# Editing a nanobody against a DUF2922 domain-containing protein

The target is a DUF2922 domain-containing protein from Lactiplantibacillus.

Target sequence: MKTLDLSFKTSTNKVHHLKLHYANDNLSKDVVSKAMADLAATKLFVKDGENLVAEPLAAKYVETIETPIVTAPKA

Starting nanobody, numbered sequentially along the chain: EVQLVESGGGLVQAGESLRLSCAASGSIFFLLAAGWYRQPPGKQREGVAAILADGITSYAESVKGRFAISKANAKNTVYLQMNSLRPEDTAVYYCKVSDILSSYWGQGTQVTVSS

The two are predicted to dock like this:
Amino acid sequence: MKTLDLSFKTSTNKVHHLKLHYANDNLSKDVVSKAMADLAATKLFVKDGENLVAEPLAAKYVETIETPIVTAPKA
Amino acid sequence: EVQLVESGGGLVQAGESLRLSCAASGSIFFLLAAGWYRQPPGKQREGVAAILADGITSYAESVKGRFAISKANAKNTVYLQMNSLRPEDTAVYYCKVSDILSSYWGQGTQVTVSS
């Protein structure tokens, strides 16, 4: 299962990860970059005095692949 | 095309509650954030409450403790529960929904709180 991981620098120089589940992975750089910039521009996502989406940092697809090495005896 | 349908506004007395709903048509499966904004008479639109895709919420100081934002992903709907309403809460309330592709605004719903 792939997730889209958007990371932001917070107003206290921490990193906040916003993870989204997607069915496809063909989003362009421009589309993703604009979405992150628009979110940062709202300045409404403040928790405990910290803006969680102050500055876009990165966007990446994350996929976990499990490859079995040992499986319980066949049937 | 995504369309937002706001409901739940109206006229209430101070101290009462209202629940606003913002239902999205179509396929908003990439919800990035949602929020409620309000425009009081003769004033600029201001942010009221927001919720991120991961469930983190944020509120304007003037409504903190009285308003609660939530979402129902299965229904593509965002809610604003407004408790202990005051005349100062009188405004047109707009929902805004951002998915990864675009942002959408509702048409607005009037909330009037009489003393």

All structures and binding changes here come from computational prediction, and none is measured.

## Round 1: D54->F and I56->L

Incorporating D54->F and I56->L in CDR2 is predicted to reduce affinity sharply. In the starting design, D54 hydrogen-bonds to target H16 and lies against target L18, while I56 rests on target L52. The variant cannot be placed on the target with confidence, so its contacts offer no explanation and neither edit can be singled out. The starting design remains the incumbent, the best so far.

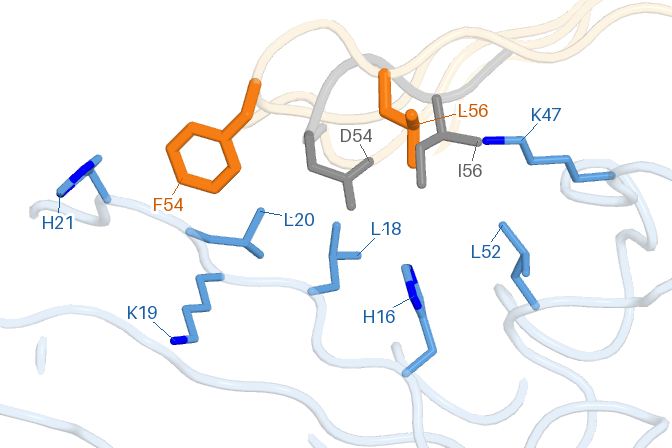
D54->F and I56->L near target H16, L18 and L52, with old side chains gray, new ones orange and target residues blue. Each close-up shows one of several predicted models, with close polar atoms joined by dashes; some don't hold up in repeat predictions, and the text doesn't count them.

## Round 2: K96->T

Scoring K96->T in CDR3 suggests essentially unchanged binding. The lysine only grazes target T42, and the shorter threonine makes no lasting contact. Binder I100 also leaves target L4. The lysine probably contributes little, and the edit is not kept.

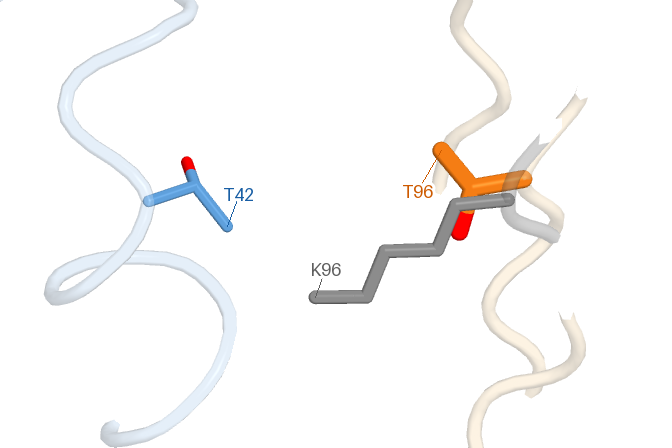
K96->T beside target T42.

## Round 3: S98->F

Following S98->F in CDR3, predicted binding is enhanced. The serine has no consistent contact, whereas phenylalanine lies against target D38 and L39 on a helix and T42 and F45 on the following loop. The ring likely fills a largely nonpolar space that serine is too small to occupy. Nearby, binder L32 gains target L6 and binder L52 loses target L39. This variant becomes the incumbent.

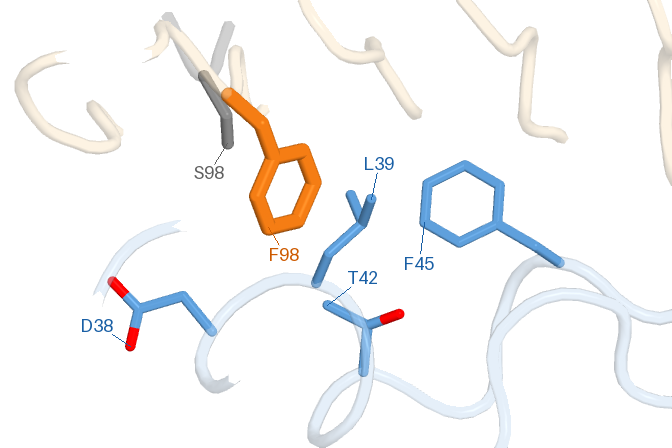
S98->F with target D38, L39, T42 and F45.

## Round 4: A33->I, S58->E and S103->R

Incorporating A33->I, S58->E and S103->R is expected to reduce affinity. In CDR1, position 33 trades target F45 for L39 and L44. In CDR2, S58 hydrogen-bonds to the backbone of target L44 and V46, but glutamate loses both bonds and only brushes target F45. In CDR3, R103 reaches target A35 and forms a salt bridge with target D38.

Binder F30, L32 and A50 each lose a nonpolar contact too. The salt bridge apparently cannot offset the lost bonds and packing, though no edit is isolated. The incumbent stands.

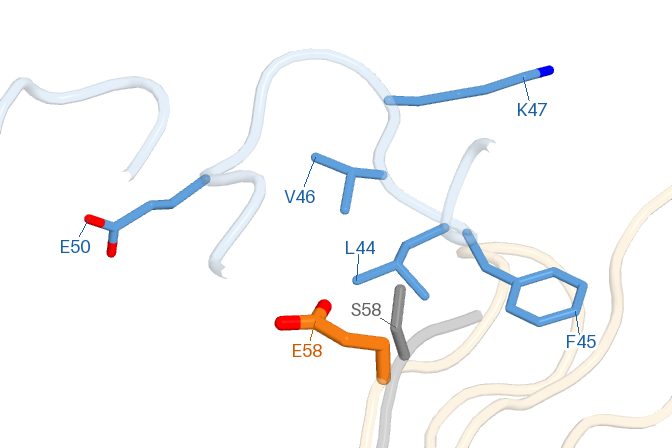
S58->E beside target L44, F45, V46 and K47.

## Round 5: S103->P

Scoring S103->P suggests about the same binding. Proline settles against target D38, which the serine scarcely reaches. Touching this charged helix residue seems to add little, and the edit is dropped.

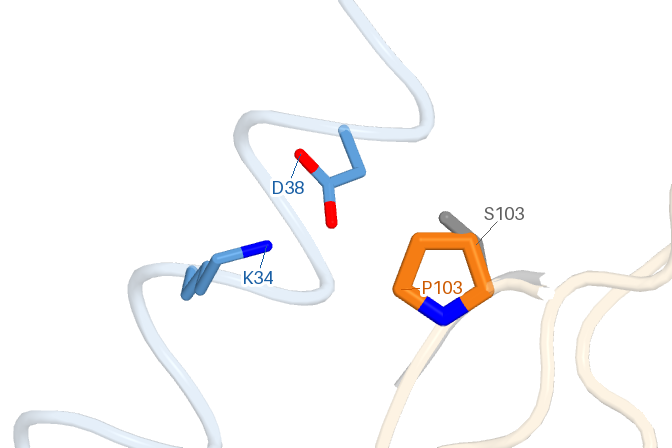
S103->P near target K34 and D38.

## Round 6: I51->P and I100->F

Following I51->P in CDR2 and I100->F in CDR3, predicted binding is greatly reduced. In the incumbent, I51 skims target F45 and I100 sits against target L4 and L27. No reliable complex emerges for the variant. Proline removes a backbone hydrogen-bond donor and could distort the start of CDR2, or phenylalanine could be too bulky, but these remain guesses. Both edits are discarded.

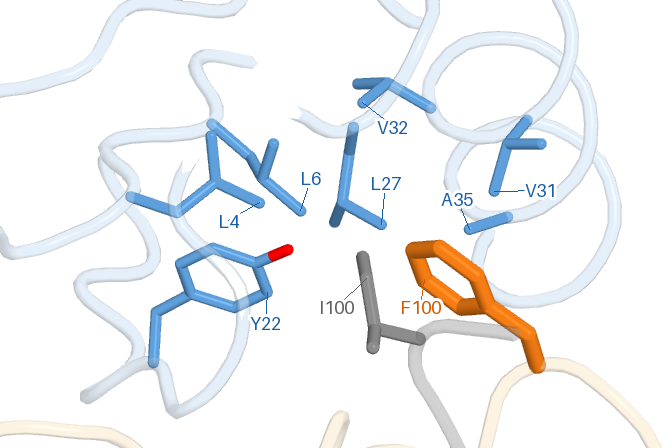
I100->F among target L4, L27, V32 and A35.

## Round 7: I100->Q and L101->N

Incorporating I100->Q and L101->N in CDR3 is predicted to lower affinity. Glutamine keeps target L27 but loses target L4. L101 lightly touches target L27 and V31, and asparagine retains only the V31 contact. Placing two polar amides against this hydrophobic patch is a plausible cost, although their effects cannot be separated. The incumbent is unchanged.

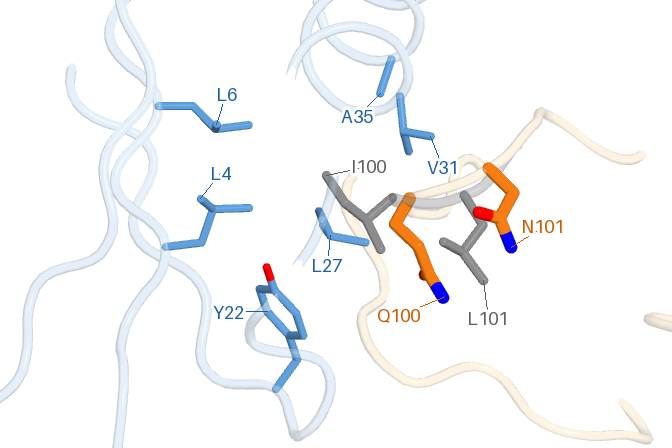
I100->Q and L101->N near target L4, L27 and V31.

## Round 8: L31->A

Scoring L31->A in CDR1 suggests little change in binding. Leucine and alanine both make only glancing contact with target L20, so the larger side chain appears dispensable for the interface. The edit is not carried forward.

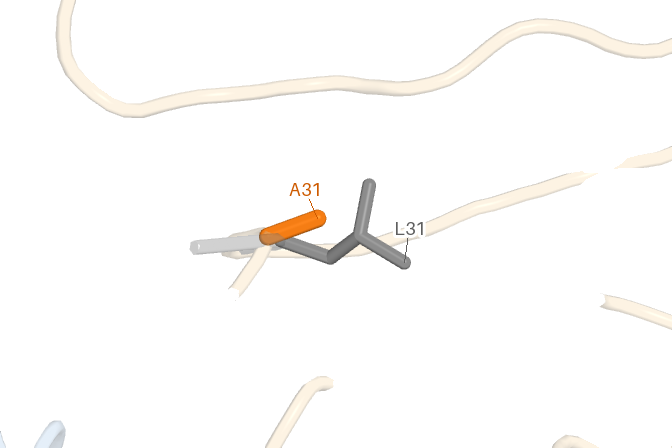
L31->A, with no target residue close enough to be drawn.

## Round 9: F30->L and S102->G

Following F30->L in CDR1 and S102->G in CDR3, modelled binding improves. F30 lies against target L20, H21 and Y22, and leucine keeps L20 and Y22. Position 102 has no stable contact before or after. Binder S58 loses its bond to the backbone of target V46, and binder I100 leaves target L4.

The contacts do not explain the gain. Leucine may fit more easily, or glycine may let CDR3 relax. Both edits enter the incumbent.

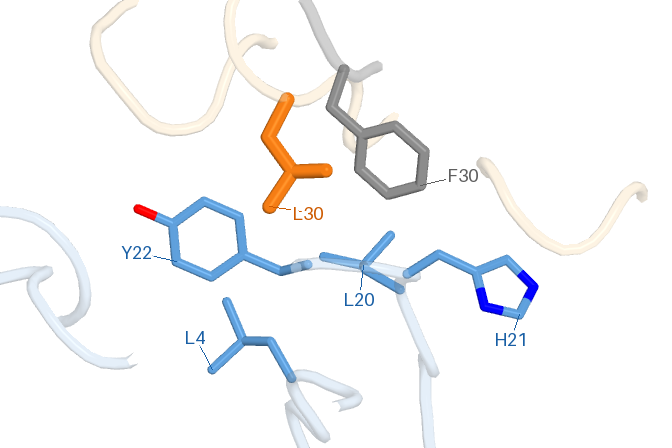
F30->L with target L20, H21 and Y22.

## Round 10: L32->I, A50->L and L52->W

Incorporating L32->I, A50->L and L52->W is not expected to alter affinity appreciably. In CDR1, binder L32 reaches target L6, L20 and L39, while the beta-branched isoleucine keeps only L39. In CDR2, position 50 holds target L44 and swaps F45 for T42. Tryptophan at 52 leaves target F45 for L18, L39 and V53.

Additions elsewhere include a backbone hydrogen bond between binder Y59 and target F45, while losses include the bond from binder D54 to target H16. Gains and losses seem to cancel, and the incumbent stays.

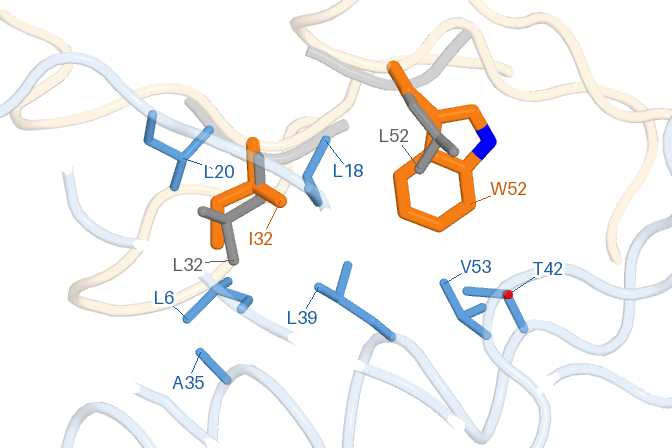
L32->I and L52->W near target L6, L18, L20, L39 and V53.

## Round 11: F29->I and F98->W

Scoring F29->I in CDR1 and F98->W in CDR3 suggests roughly unchanged binding. Isoleucine loosens the contact that F29 makes with target Y22. Tryptophan covers target L39, T42 and F45, as F98 does, and adds D38. Binder I100 gains target L27 while binder L32 loses target L20. The space at 98 appears to accept either aromatic ring, but neither edit is retained.

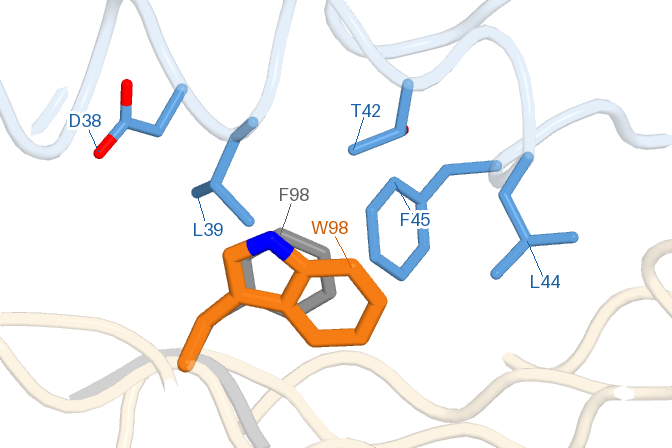
F98->W with target D38, L39, T42 and F45.

## Round 12: L52->N and D54->Q

Following L52->N and D54->Q in CDR2, predicted binding is about level. Asparagine keeps target F45 and adds L18. Glutamine stays on target L18 and exchanges the hydrogen bond to target H16 for one to the K19 backbone. Binder T57 and S58 gain hydrogen bonds to target K47 and V46, respectively, but binder F98 loses target F45. This edge seems to tolerate different polar arrangements. The incumbent is kept.

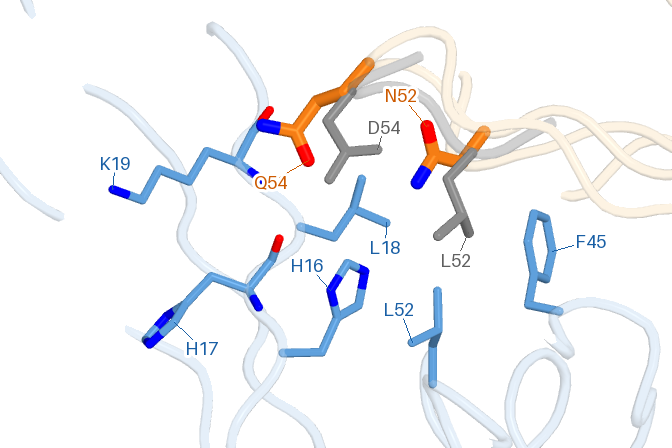
L52->N and D54->Q near target H16, L18, K19 and F45.

## Round 13: I28->L, L52->F and S58->T

Incorporating I28->L, L52->F and S58->T is predicted to boost affinity. Position 28 in CDR1 makes no persistent contact either way. In CDR2, binder L52 rests only on target F45, whereas phenylalanine spans target L18, F45, L52 and V53. Threonine preserves the serine's hydrogen bond to the target L44 backbone and extends its packing from target F45 and V46 to K47.

Framework K64 gains a salt bridge with target D48, and binder D54 loses its bond to target H16. Broader nonpolar coverage with the hydroxyl preserved is a likely explanation, though no single edit can take the credit. All three join the incumbent.

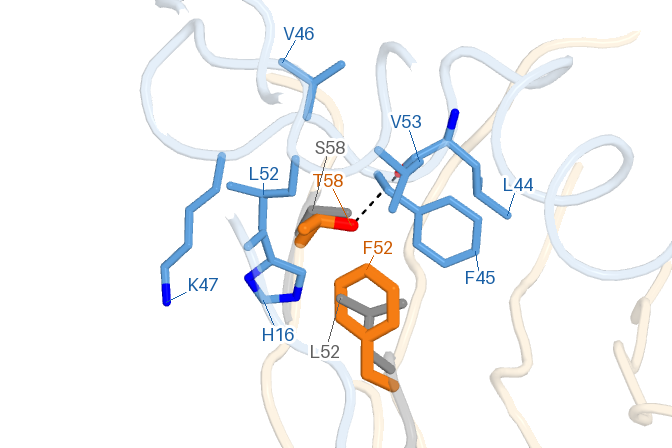
S58->T and L52->F with target L44, F45, V46, K47, L52 and V53.

## Round 14: L30->F, I100->M and L101->V

Scoring L30->F, I100->M and L101->V suggests poorer binding. The restored F30 adds target L4 to L20 and Y22. Methionine at 100 adds target L27 and V31 to V32, and position 101 still only brushes target V31.

However, binder L32 loses target L6 and L20, and binder F52 loses target L52. The added contacts may come at the expense of a snug fit at the center. The edits are not kept.

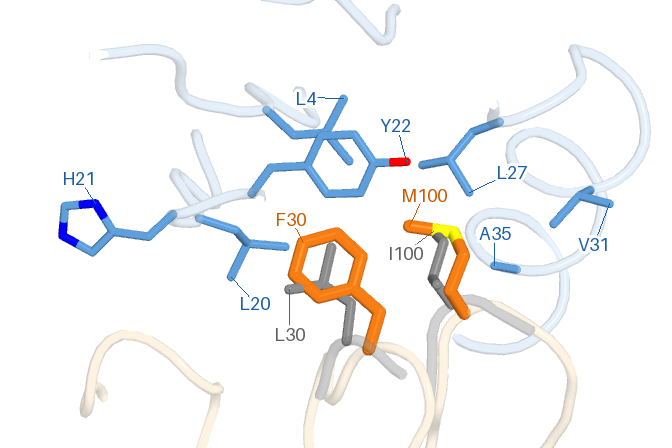
I100->M and L30->F near target L4, L20, Y22, L27 and V31.

## Round 15: F29->Y and L101->P

Following F29->Y and L101->P, computed binding is reduced. Tyrosine stays against target Y22, reaches L27 and hydrogen-bonds to target Y22 and N26. Proline, like leucine, hardly touches target V31. Binder I100 shifts from target V32 to L27, and binder L32 again loses target L6 and L20. The new bonds apparently do not compensate for this rearrangement, which either edit could cause. The incumbent holds.

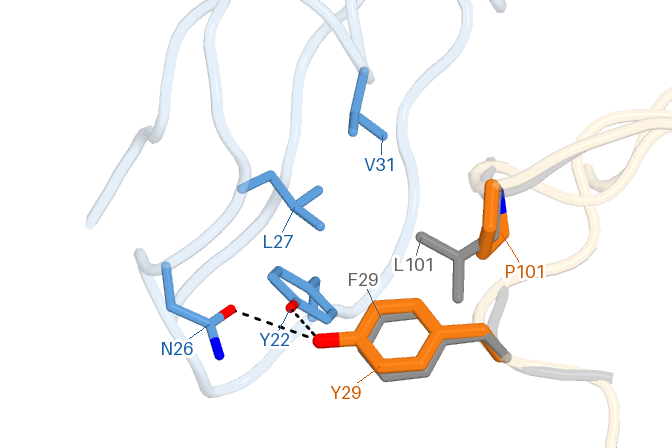
F29->Y and L101->P with target Y22, N26, L27 and V31.

## Round 16: S103->P

Incorporating S103->P into the current incumbent is predicted to leave affinity much the same. Proline again firms up a faint contact with target D38. Binder F29 gains target L27 and binder I100 gains target A35, but these additions seem to count for little. The edit is set aside.

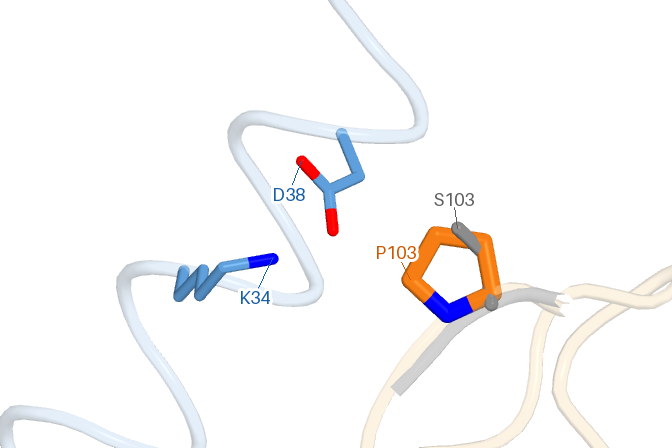
S103->P beside target K34 and D38.

## Round 17: L31->V and S103->P

Scoring L31->V and S103->P suggests no clear change in binding. Valine grazes target L20 just as leucine does, and proline meets target D38. Framework Y37 gains a hydrogen bond to target T42, while binder F98 and I100 add target L44 and A35, respectively. The result fits the earlier tolerance at both positions, and neither edit is adopted.

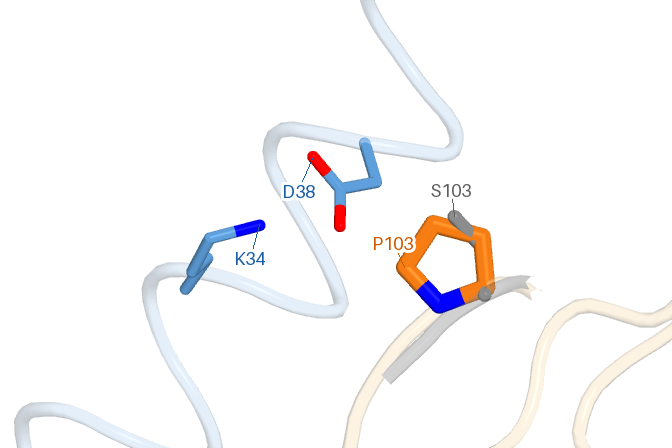
S103->P with target K34 and D38.

## Round 18: A34->V

Following A34->V in CDR1, predicted binding is essentially unaltered. Neither side chain keeps contact with the target, so any influence is probably indirect. Binder Y37 gains the hydrogen bond to target T42 while binder F52 loses target L52. The incumbent remains.

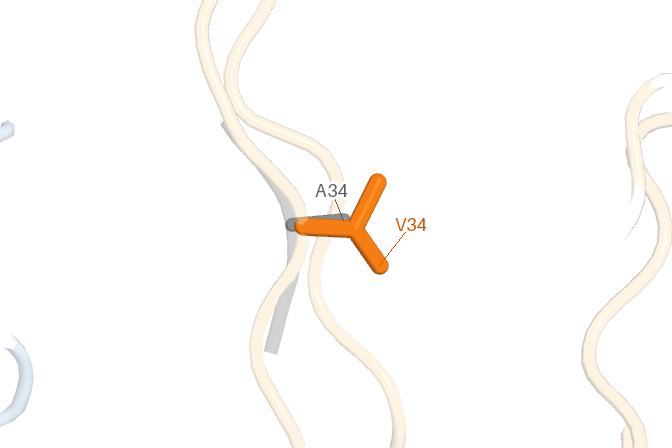
A34->V, with no target residue near enough to be shown.

## Round 19: A34->V and S103->P

Incorporating A34->V and S103->P together is expected to make little difference to affinity. Valine stays clear of the target and proline lies against target D38. The extra contacts of binder F29, Y37 and I100 recur, while binder F98 loses target T42. Two individually neutral edits remain neutral in combination and are not kept.

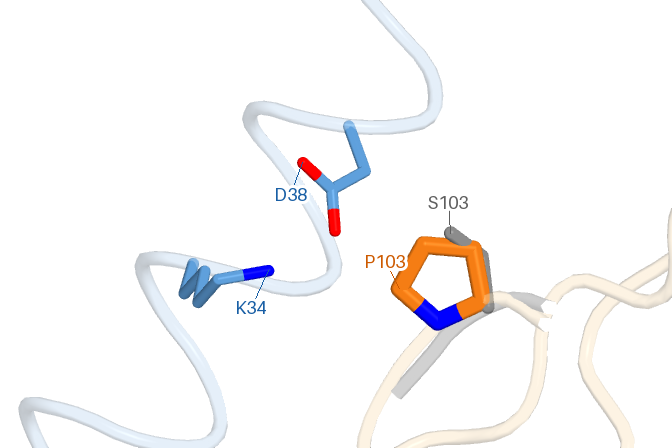
S103->P next to target K34 and D38.

## The resulting design

The best design is the incumbent from round 13, carrying I28->L, F30->L, L52->F, S58->T, S98->F and S102->G. It is predicted to bind far better than the starting nanobody, with a confidently modelled interface.

Final sequence: EVQLVESGGGLVQAGESLRLSCAASGSLFLLLAAGWYRQPPGKQREGVAAIFADGITTYAESVKGRFAISKANAKNTVYLQMNSLRPEDTAVYYCKVFDILGSYWGQGTQVTVSS

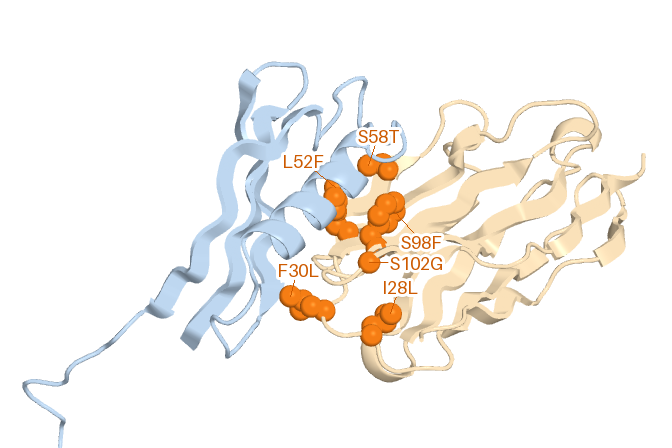
The whole final complex, with the target pale blue, the binder pale orange and side chains that differ from the start as orange spheres.

## What this target wants from a binder

The predictions favor nonpolar coverage of the surface around target L18, L20, L39, L44 and F45. The clearest evidence is for an aromatic side chain at binder position 98, between the target helix and F45. Phenylalanine helps on its own, and tryptophan appears tolerated. Binder A33, Y37 and A50 supply further packing against target L44 and F45.

In CDR2, the favored combination is phenylalanine at 52, spanning a target strand and loop, and a small hydroxyl-bearing residue at 58 that bonds to the target L44 backbone. Framework K64 pairs with target D48, though its contribution is not isolated. In CDR1, the favored design has F29 and L30 against target Y22, with L32 reaching target L6, L20 and L39. In CDR3, it keeps I100 against target V32 and retains L101.

Every variant that changes 100 or 101 fares worse in the predictions, as does the one with glutamate at 58. Those containing I51->P or the pair D54->F and I56->L fare far worse. These cautions all come from combined edits. The substitutions tried at 31, 34 and 96, and proline at 103, offer little. Extra hydrogen bonds or salt bridges at the rim do not appear worth a loss of central packing.